An exposed phenylalanine on a helix sits at the centre of this binding site, with the target's N-terminal segment on one side and charged residues nearby. The target is a rhodanese domain protein from Eubacteriales, and the binder is a helical minibinder of 68 residues.

Target sequence: MNEFRNINVNELEDIMDKINLIDIREKDEYELKSLKYTKNIPMHELLENYDDYLNTDEEYYLICETGRRSFITAAELADAGYRVINVSGGTSGYLGEKLN

Starting binder: DSQEEAERLLAELKRLIEENKGTKDEAALDEIFRMAMKVLNIIQENPDISQELVEEAYRIIREWARRQ

Predicted structure:
């Protein structure tokens, strides 16, 4: 059984620059509004090529617009053996100012 | 108690998934997602919840996620 955790986007404020935070939205969504300290890897690219992007030795936080796509992605990646955390609330729910 | 609440939430999640099997309705998918989050949160917050329930909850969530 491969479990994954959830954490709300607003709980990340003090650690955003210290974690592997992946924004899985499409490039145009990312360019319009995105959090600082993130890497954009669209969901389909990540799921098709996760061996190229991820290591099982590292922990990855997944964020999307509202948390649903990243929840689905986290479930699939955890099942594949990766250590992932879903970021609930997503970019839409972020209340801070650490925006690109 | 936490075990009973988790069992109730998981039963409701299973009902929502079945009632909306094959749906493309975004509101229904959001409702399922929100219930799945409630199940996962209670499991995360309560280490005393039985491993059997934890395993079933993750199985249900993963099976739903695969179909999306």
């Amino acid at each position: 059984m491969n479990e994954f955790r959830n954490i709300n986007v607003n709980e990340l404020e003090d650690i955003m620059d210290k974690i592997n935070l992946i924004d899985i939205r499409e490039k145009d969504e990312y360019e319009l509004k995105s959090l600082k300290y993130t890497k954009n890897i669209p969901m389909h690219e990540l799921l098709e090529n996760y061996d190229d992007y991820l290591n099982t030795d590292e922990e990855y936080y997944l964020i999307c617009e509202t948390g649903r796509r990243s929840f689905i992605t986290a479930a699939e990646l955890a099942d594949a053996g990766y250590r992932v955390i879903n970021v609930s609330g997503g970019t839409s729910g972020y209340l801070g100012e650490k925006l690109n | 108690d936490s075990q009973e609440e988790a069992e109730r939430l998981l039963a409701e999640l299973k009902r929502l998934i079945e009632e909306n099997k094959g749906t493309k309705d975004e509101a229904a998918l959001d409702e399922i997602f929100r219930m799945a989050m409630k199940v996962l949160n209670i499991i995360q917050e309560n280490p005393d919840i039985s491993q059997e329930l934890v395993e079933e909850a993750y199985r249900i969530i993963r099976e739903w996620a695969r179909r999306q």

That phenylalanine is target F71, and the starting binder surrounds it with F33, A36, M37 and L40 from helix 2 and I61 from helix 3. Farther out, binder E26 pairs with target R68, and binder R62 and R66 pair with target D79. Every structure and binding effect here is computed rather than measured, so treat them as a model's plausible guesses. All substitutions are in the binder, and each round is compared with the current lead, the best design up to that point.

## Round 1: N41H

N41H ranks worse than the starting design. N41, on helix 2, only grazes target N6, and the histidine variant cannot be placed on the target with confidence. A bulkier ring may fit poorly there, but so faint a contact explains little.

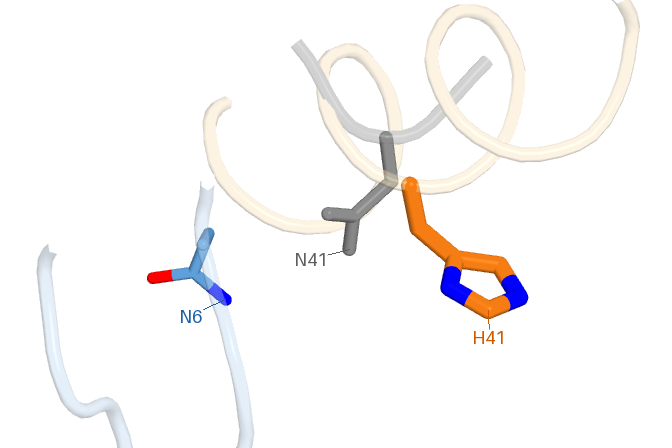
N41H beside target N6, with the old side chain in gray, the new one in orange and target residues in blue. Dashes in these pictures mark polar contacts in a single prediction; a bond that most other predictions lack is treated as absent in the text.

## Round 2: F33K+Y58F+R66K

Predicted binding is far weaker with F33K+Y58F+R66K. In the current lead, F33 lies against target G67, R68 and F71. Y58 touches target M1, E3 and F4 and hydrogen bonds to the F4 backbone, while R66 forms a salt bridge with target D79. The variant has no reliable binding mode. Putting a charge beside F71 is a plausible cost, though this round cannot separate the three changes.

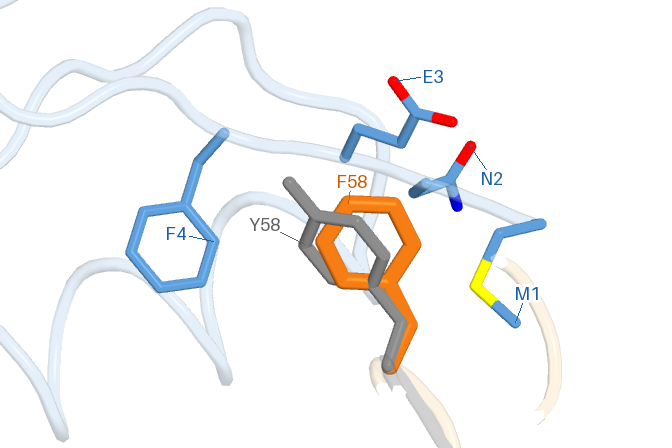
Y58F, with the variant laid onto the earlier design's pose, near target M1, N2, E3 and F4.

## Round 3: Q44Y

Q44Y is predicted to bind far worse. Q44, on helix 2, hydrogen bonds to the backbone of target N6, and with tyrosine no convincing complex emerges. A backbone partner has little freedom to adjust, so a large, rigid ring probably cannot meet it as the flexible amide does.

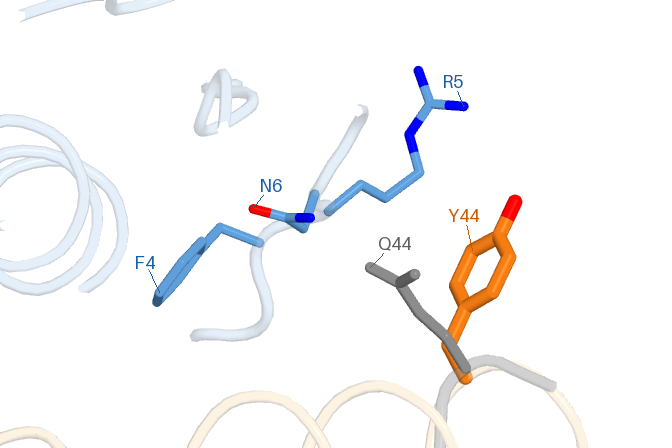
Q44Y with target F4, R5 and N6.

## Round 4: E26P

With E26P, the design ranks worse. The glutamate on helix 2 forms a salt bridge with target R68, and the proline variant's placement is uncertain. Proline removes the charge and also restricts the backbone, either of which could account for the loss.

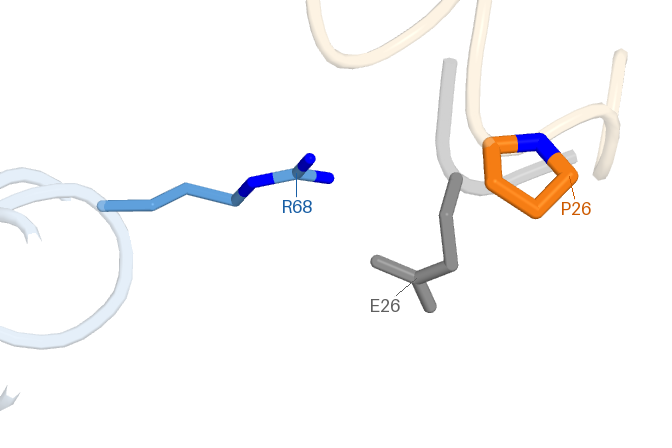
E26P next to target R68.

## Round 5: E55K

E55K is predicted to bind better and becomes the current lead. E55, on helix 3, rests against target M1, whereas lysine makes no lasting target contact, so direct contacts don't explain the gain. One possibility is that removing a negative charge eases repulsion from target E3.

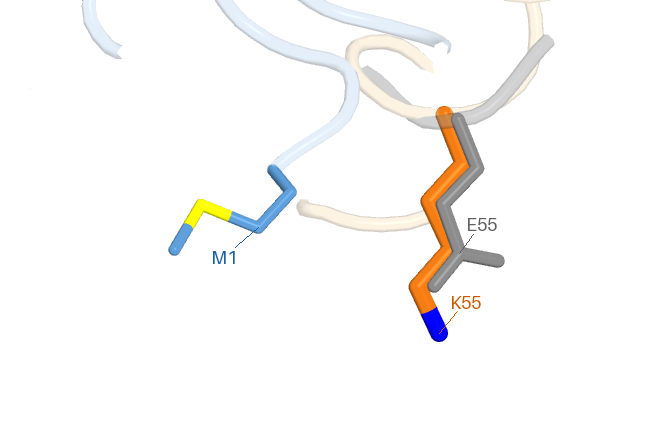
E55K and target M1.

## Round 6: L29G

L29G leaves predicted binding about the same and is not kept. Leucine and glycine alike make only marginal contact with target R68 from this helix 2 position, which suggests that the side chain contributes little to the interface.

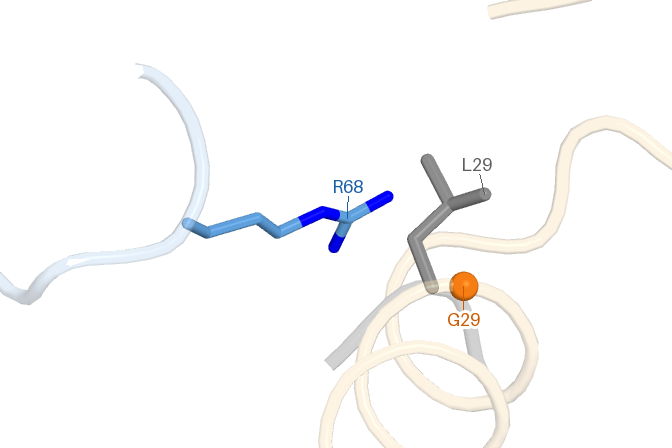
L29G beside target R68.

## Round 7: M37E

Predicted binding is stronger with M37E, which joins E55K in the current lead. M37, on helix 2, lies against target N6 and F71. Glutamate trades that packing for a hydrogen bond to N6, and binder N41 gains its own hydrogen bond to the same residue. The position borders both an aromatic patch and polar strand residues, and it appears more useful when it engages the polar side.

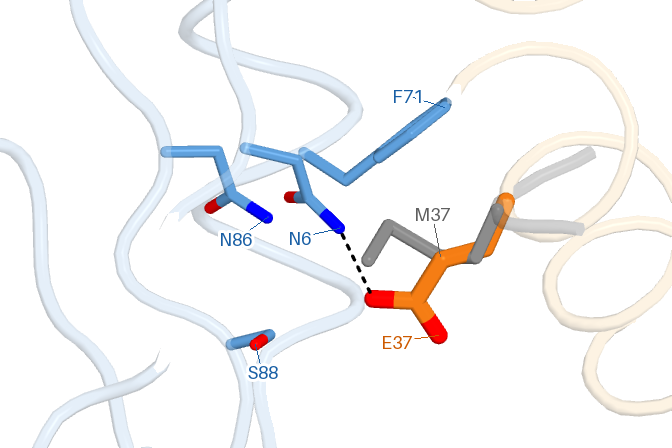
M37E among target N6, F71, N86 and S88.

## Round 8: E37R

E37R ranks far worse. The glutamate that hydrogen bonds to target N6 is gone, and the model finds no dependable arrangement for the complex. Arginine is longer, positive, and a hydrogen bond donor where glutamate is an acceptor, so simply being polar seems insufficient here.

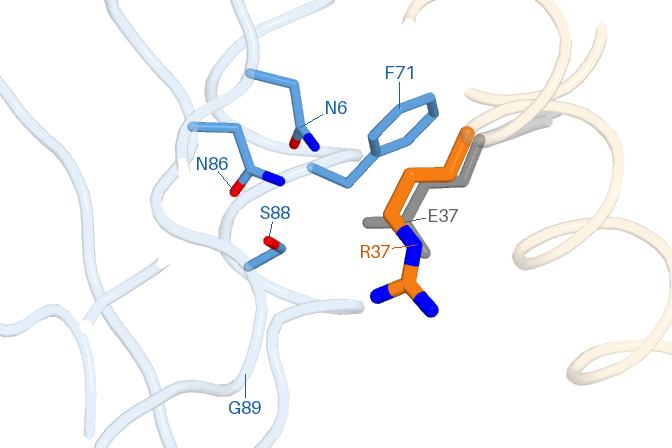
E37R with target N6, F71, N86, S88 and G89.

## Round 9: A65V

A65V is predicted to bind worse. A65, on helix 3, sits against target I72, and valine reaches both I72 and A75. However, binder W64 loses its contact with I72, and binder R66 loses its salt bridge to target D79. The branched side chain may wedge the helices apart, gaining a local contact at its neighbours' expense.

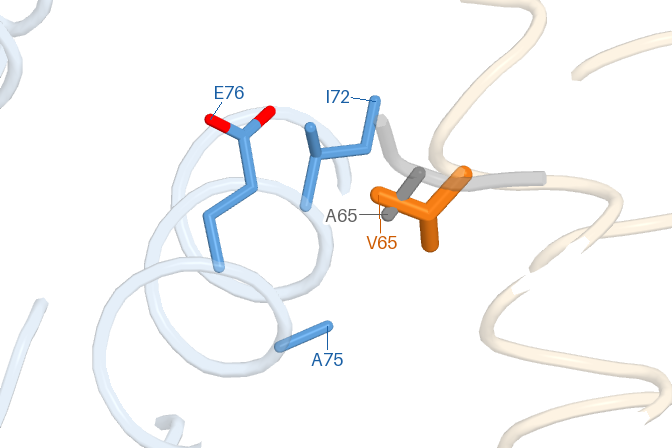
A65V facing target I72, A75 and E76.

## Round 10: D30K

D30K makes predicted binding far weaker. D30, on helix 2, only brushes target R68, yet the lysine variant has no trustworthy placement. Charges interact without close packing, so the likely problem is that attraction to the arginine turns into repulsion.

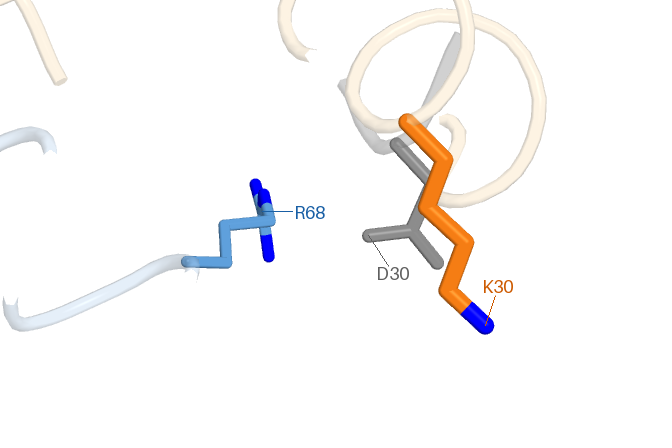
D30K near target R68.

## Round 11: Y58H

Y58H ranks about level with the current lead, which keeps its tyrosine. That helix 3 residue touches target M1, E3 and F4 and hydrogen bonds to the F4 backbone. Histidine retains only the E3 contact, while binder Q44 picks up packing against target N6. The tyrosine's hydrogen bond may therefore be worth less than it looks.

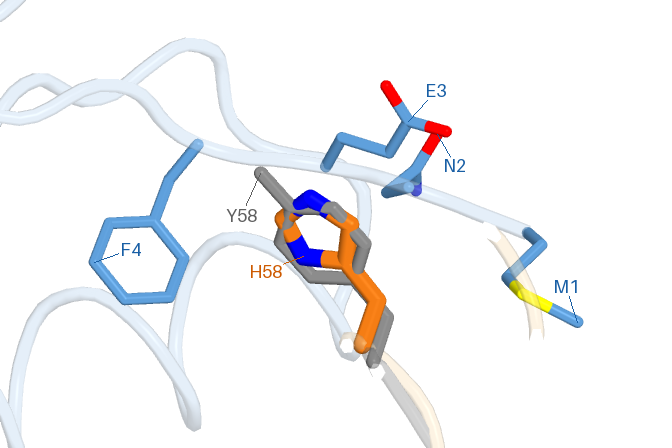
Y58H alongside target M1, N2, E3 and F4.

## Round 12: Y58F

On its own, Y58F is predicted to bind better, and it is carried forward. Phenylalanine gives up the backbone hydrogen bond and the target M1 contact but stays against target E3 and F4. Binder Q44 again gains packing with target N6.

Unlike histidine, this ring preserves the F4 contact, and unlike tyrosine it has no hydroxyl to pull out of water, which may explain its advantage. The result also points to F33K, R66K or both as the trouble in round 2, although the background has since changed.

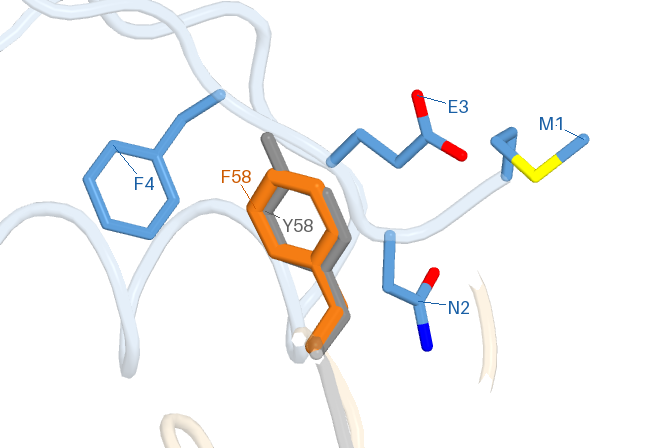
Y58F alongside target M1, N2, E3 and F4.

## Round 13: D30E+E37D+Q68R

The combination D30E+E37D+Q68R ranks far worse. In the current lead, D30 now forms a salt bridge with target R68, E37 both touches and hydrogen bonds to target N6, and the binder's terminal Q68 rests on target I72. The variant cannot be docked reliably. Both acid swaps preserve charge but alter reach, and the new arginine adds a positive charge near a hydrophobic residue. Any of these could be responsible.

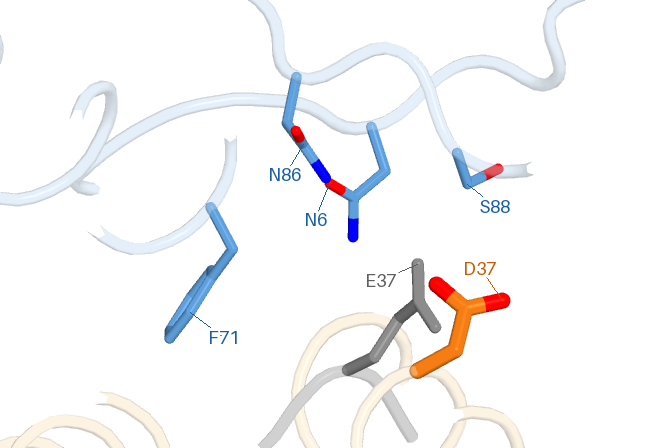
E37D with target N6, F71, N86 and S88.

## Round 14: L29A

Predicted binding is essentially unchanged by L29A, so leucine stays. Alanine skims target R68 just as leucine does. Together with the glycine result, this suggests that position 29 tolerates a smaller side chain without benefiting from it.

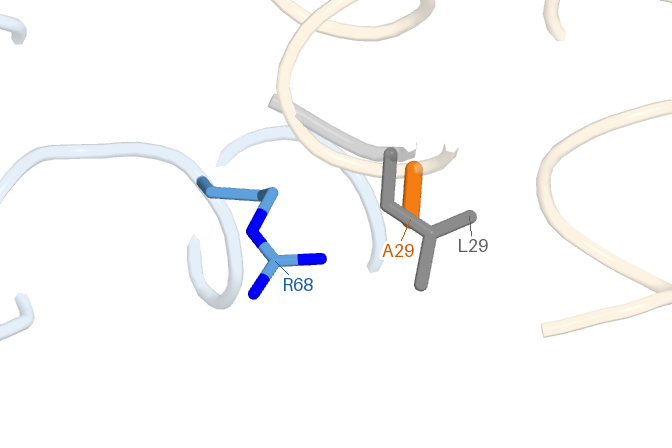
L29A next to target R68.

## Round 15: L40F

L40F is predicted to bind far worse. L40, on helix 2, fits among target F4, N6 and F71. Phenylalanine still meets both rings but loses N6, and binder I61 loses its contact with target F4. The space between the target's aromatic residues is probably too tight for another ring, which then disturbs the packing around it.

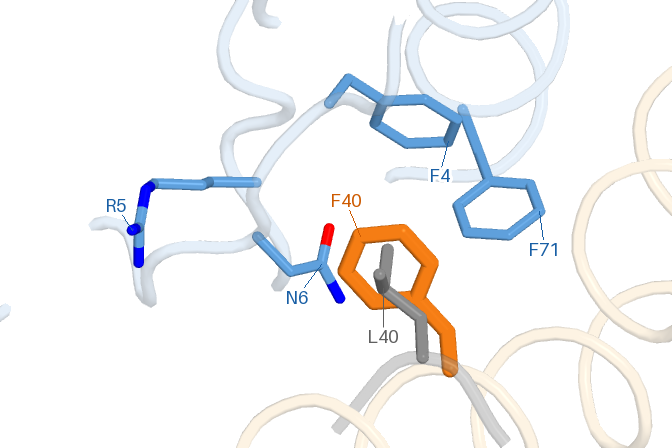
L40F among target F4, R5, N6 and F71.

## Round 16: D30Y+F33N+L40V

With D30Y+F33N+L40V, predicted binding is far weaker. Y30 loses the salt bridge to target R68 and finds no stable partner. N33 keeps the R68 contact but no longer covers target G67 or F71. V40 stays against target F4 and F71 while exchanging N6 for R5.

Elsewhere, binder V54 gains contact with target E3, and target N6 loses its hydrogen bond from E37 and its packing with Q44. The missing salt bridge and aromatic cover look costly, but no substitution is isolated here.

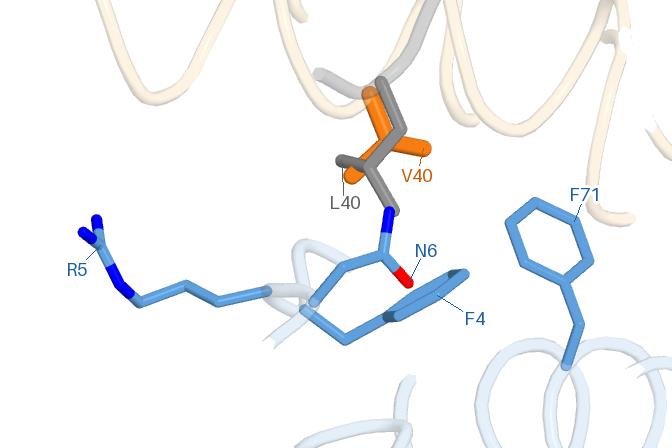
L40V with target F4, R5, N6 and F71.

## Round 17: A36G+L40V+K55Q

A36G+L40V+K55Q ranks better, and all three substitutions enter the current lead. G36 keeps only a trace of alanine's contact with target F71. V40 again meets target F4, R5 and F71, and Q55, like the lysine before it, has no persistent target contact. Binder E37 switches its hydrogen bond from target N6 to S88, V54 gains contact with target E3, and Q44 loses its packing against N6.

Smaller side chains may let helix 2 settle differently, though the credit belongs to the set. Since L40V and several of the same shifts also appear in round 16, D30Y and F33N become the likelier causes of that loss.

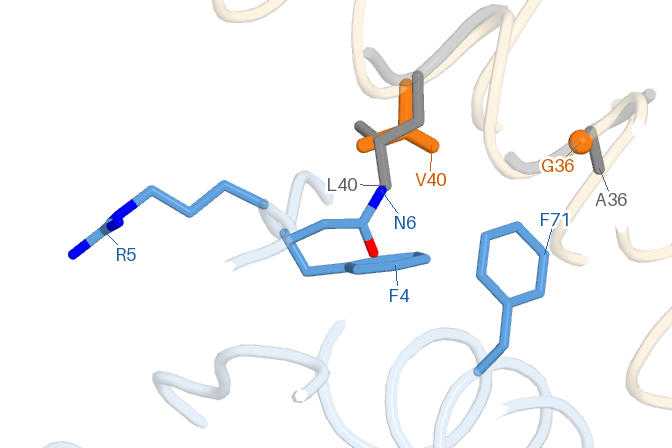
L40V and A36G with target F4, R5, N6 and F71.

## Round 18: Q44T

Q44T is predicted to bind about as well as the current lead and is not adopted. Q44 lies against target R5 and hydrogen bonds to the N6 backbone, while threonine keeps only the R5 contact. That bond seems dispensable in this background, so the Q44Y result more probably reflects bulk than a missing hydrogen bond.

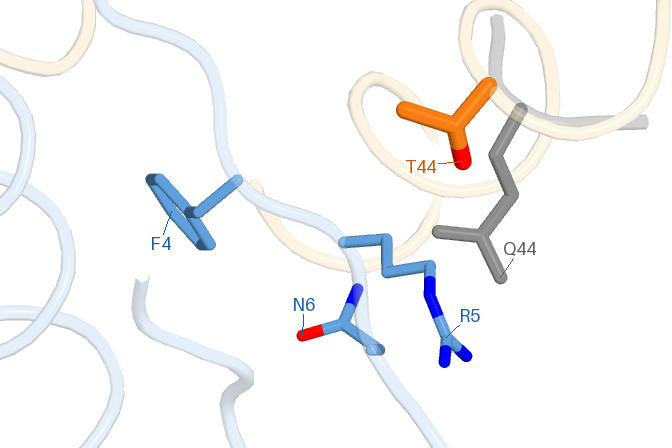
Q44T beside target F4, R5 and N6.

## The final design

The best design overall comes from round 17 and differs from the start by A36G+M37E+L40V+E55Q+Y58F. It ranks far better than the starting binder, and its interface is predicted with confidence.

Final sequence: DSQEEAERLLAELKRLIEENKGTKDEAALDEIFRMGEKVVNIIQENPDISQELVQEAFRIIREWARRQ

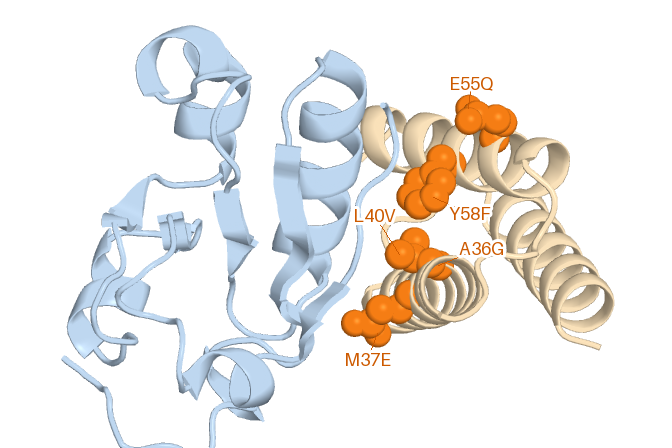
The whole final complex, with the target in pale blue, the binder in pale orange and the side chains that differ from the start as orange spheres.

## What this target wants

The predictions favor a closely fitted hydrophobic centre. Binder F33, V40, I61 and W64 surround target F71, while V40, F58 and I61 cover target F4, and W64, A65 and Q68 meet target I72. Phenylalanine is the best of the rings tried at 58. It also looks worth keeping at 33, although that position is only changed in combinations. Position 40 suits an aliphatic side chain, and 65 a small one.

Around that centre, the predictions favor complementary polar groups: acids at binder 26 and 30 near target R68, and glutamate at 37 with asparagine at 41 to hydrogen bond with target S88 and N6. Binder R62 and R66 pair with target D79, though neither is tested alone. Position 55 does better without its negative charge, and 29 and 44 tolerate smaller residues.

The changes to avoid, on these predictions, are positive charge at binder 30 or 37, proline at 26, and extra bulk at 40, 41, 44 or 65.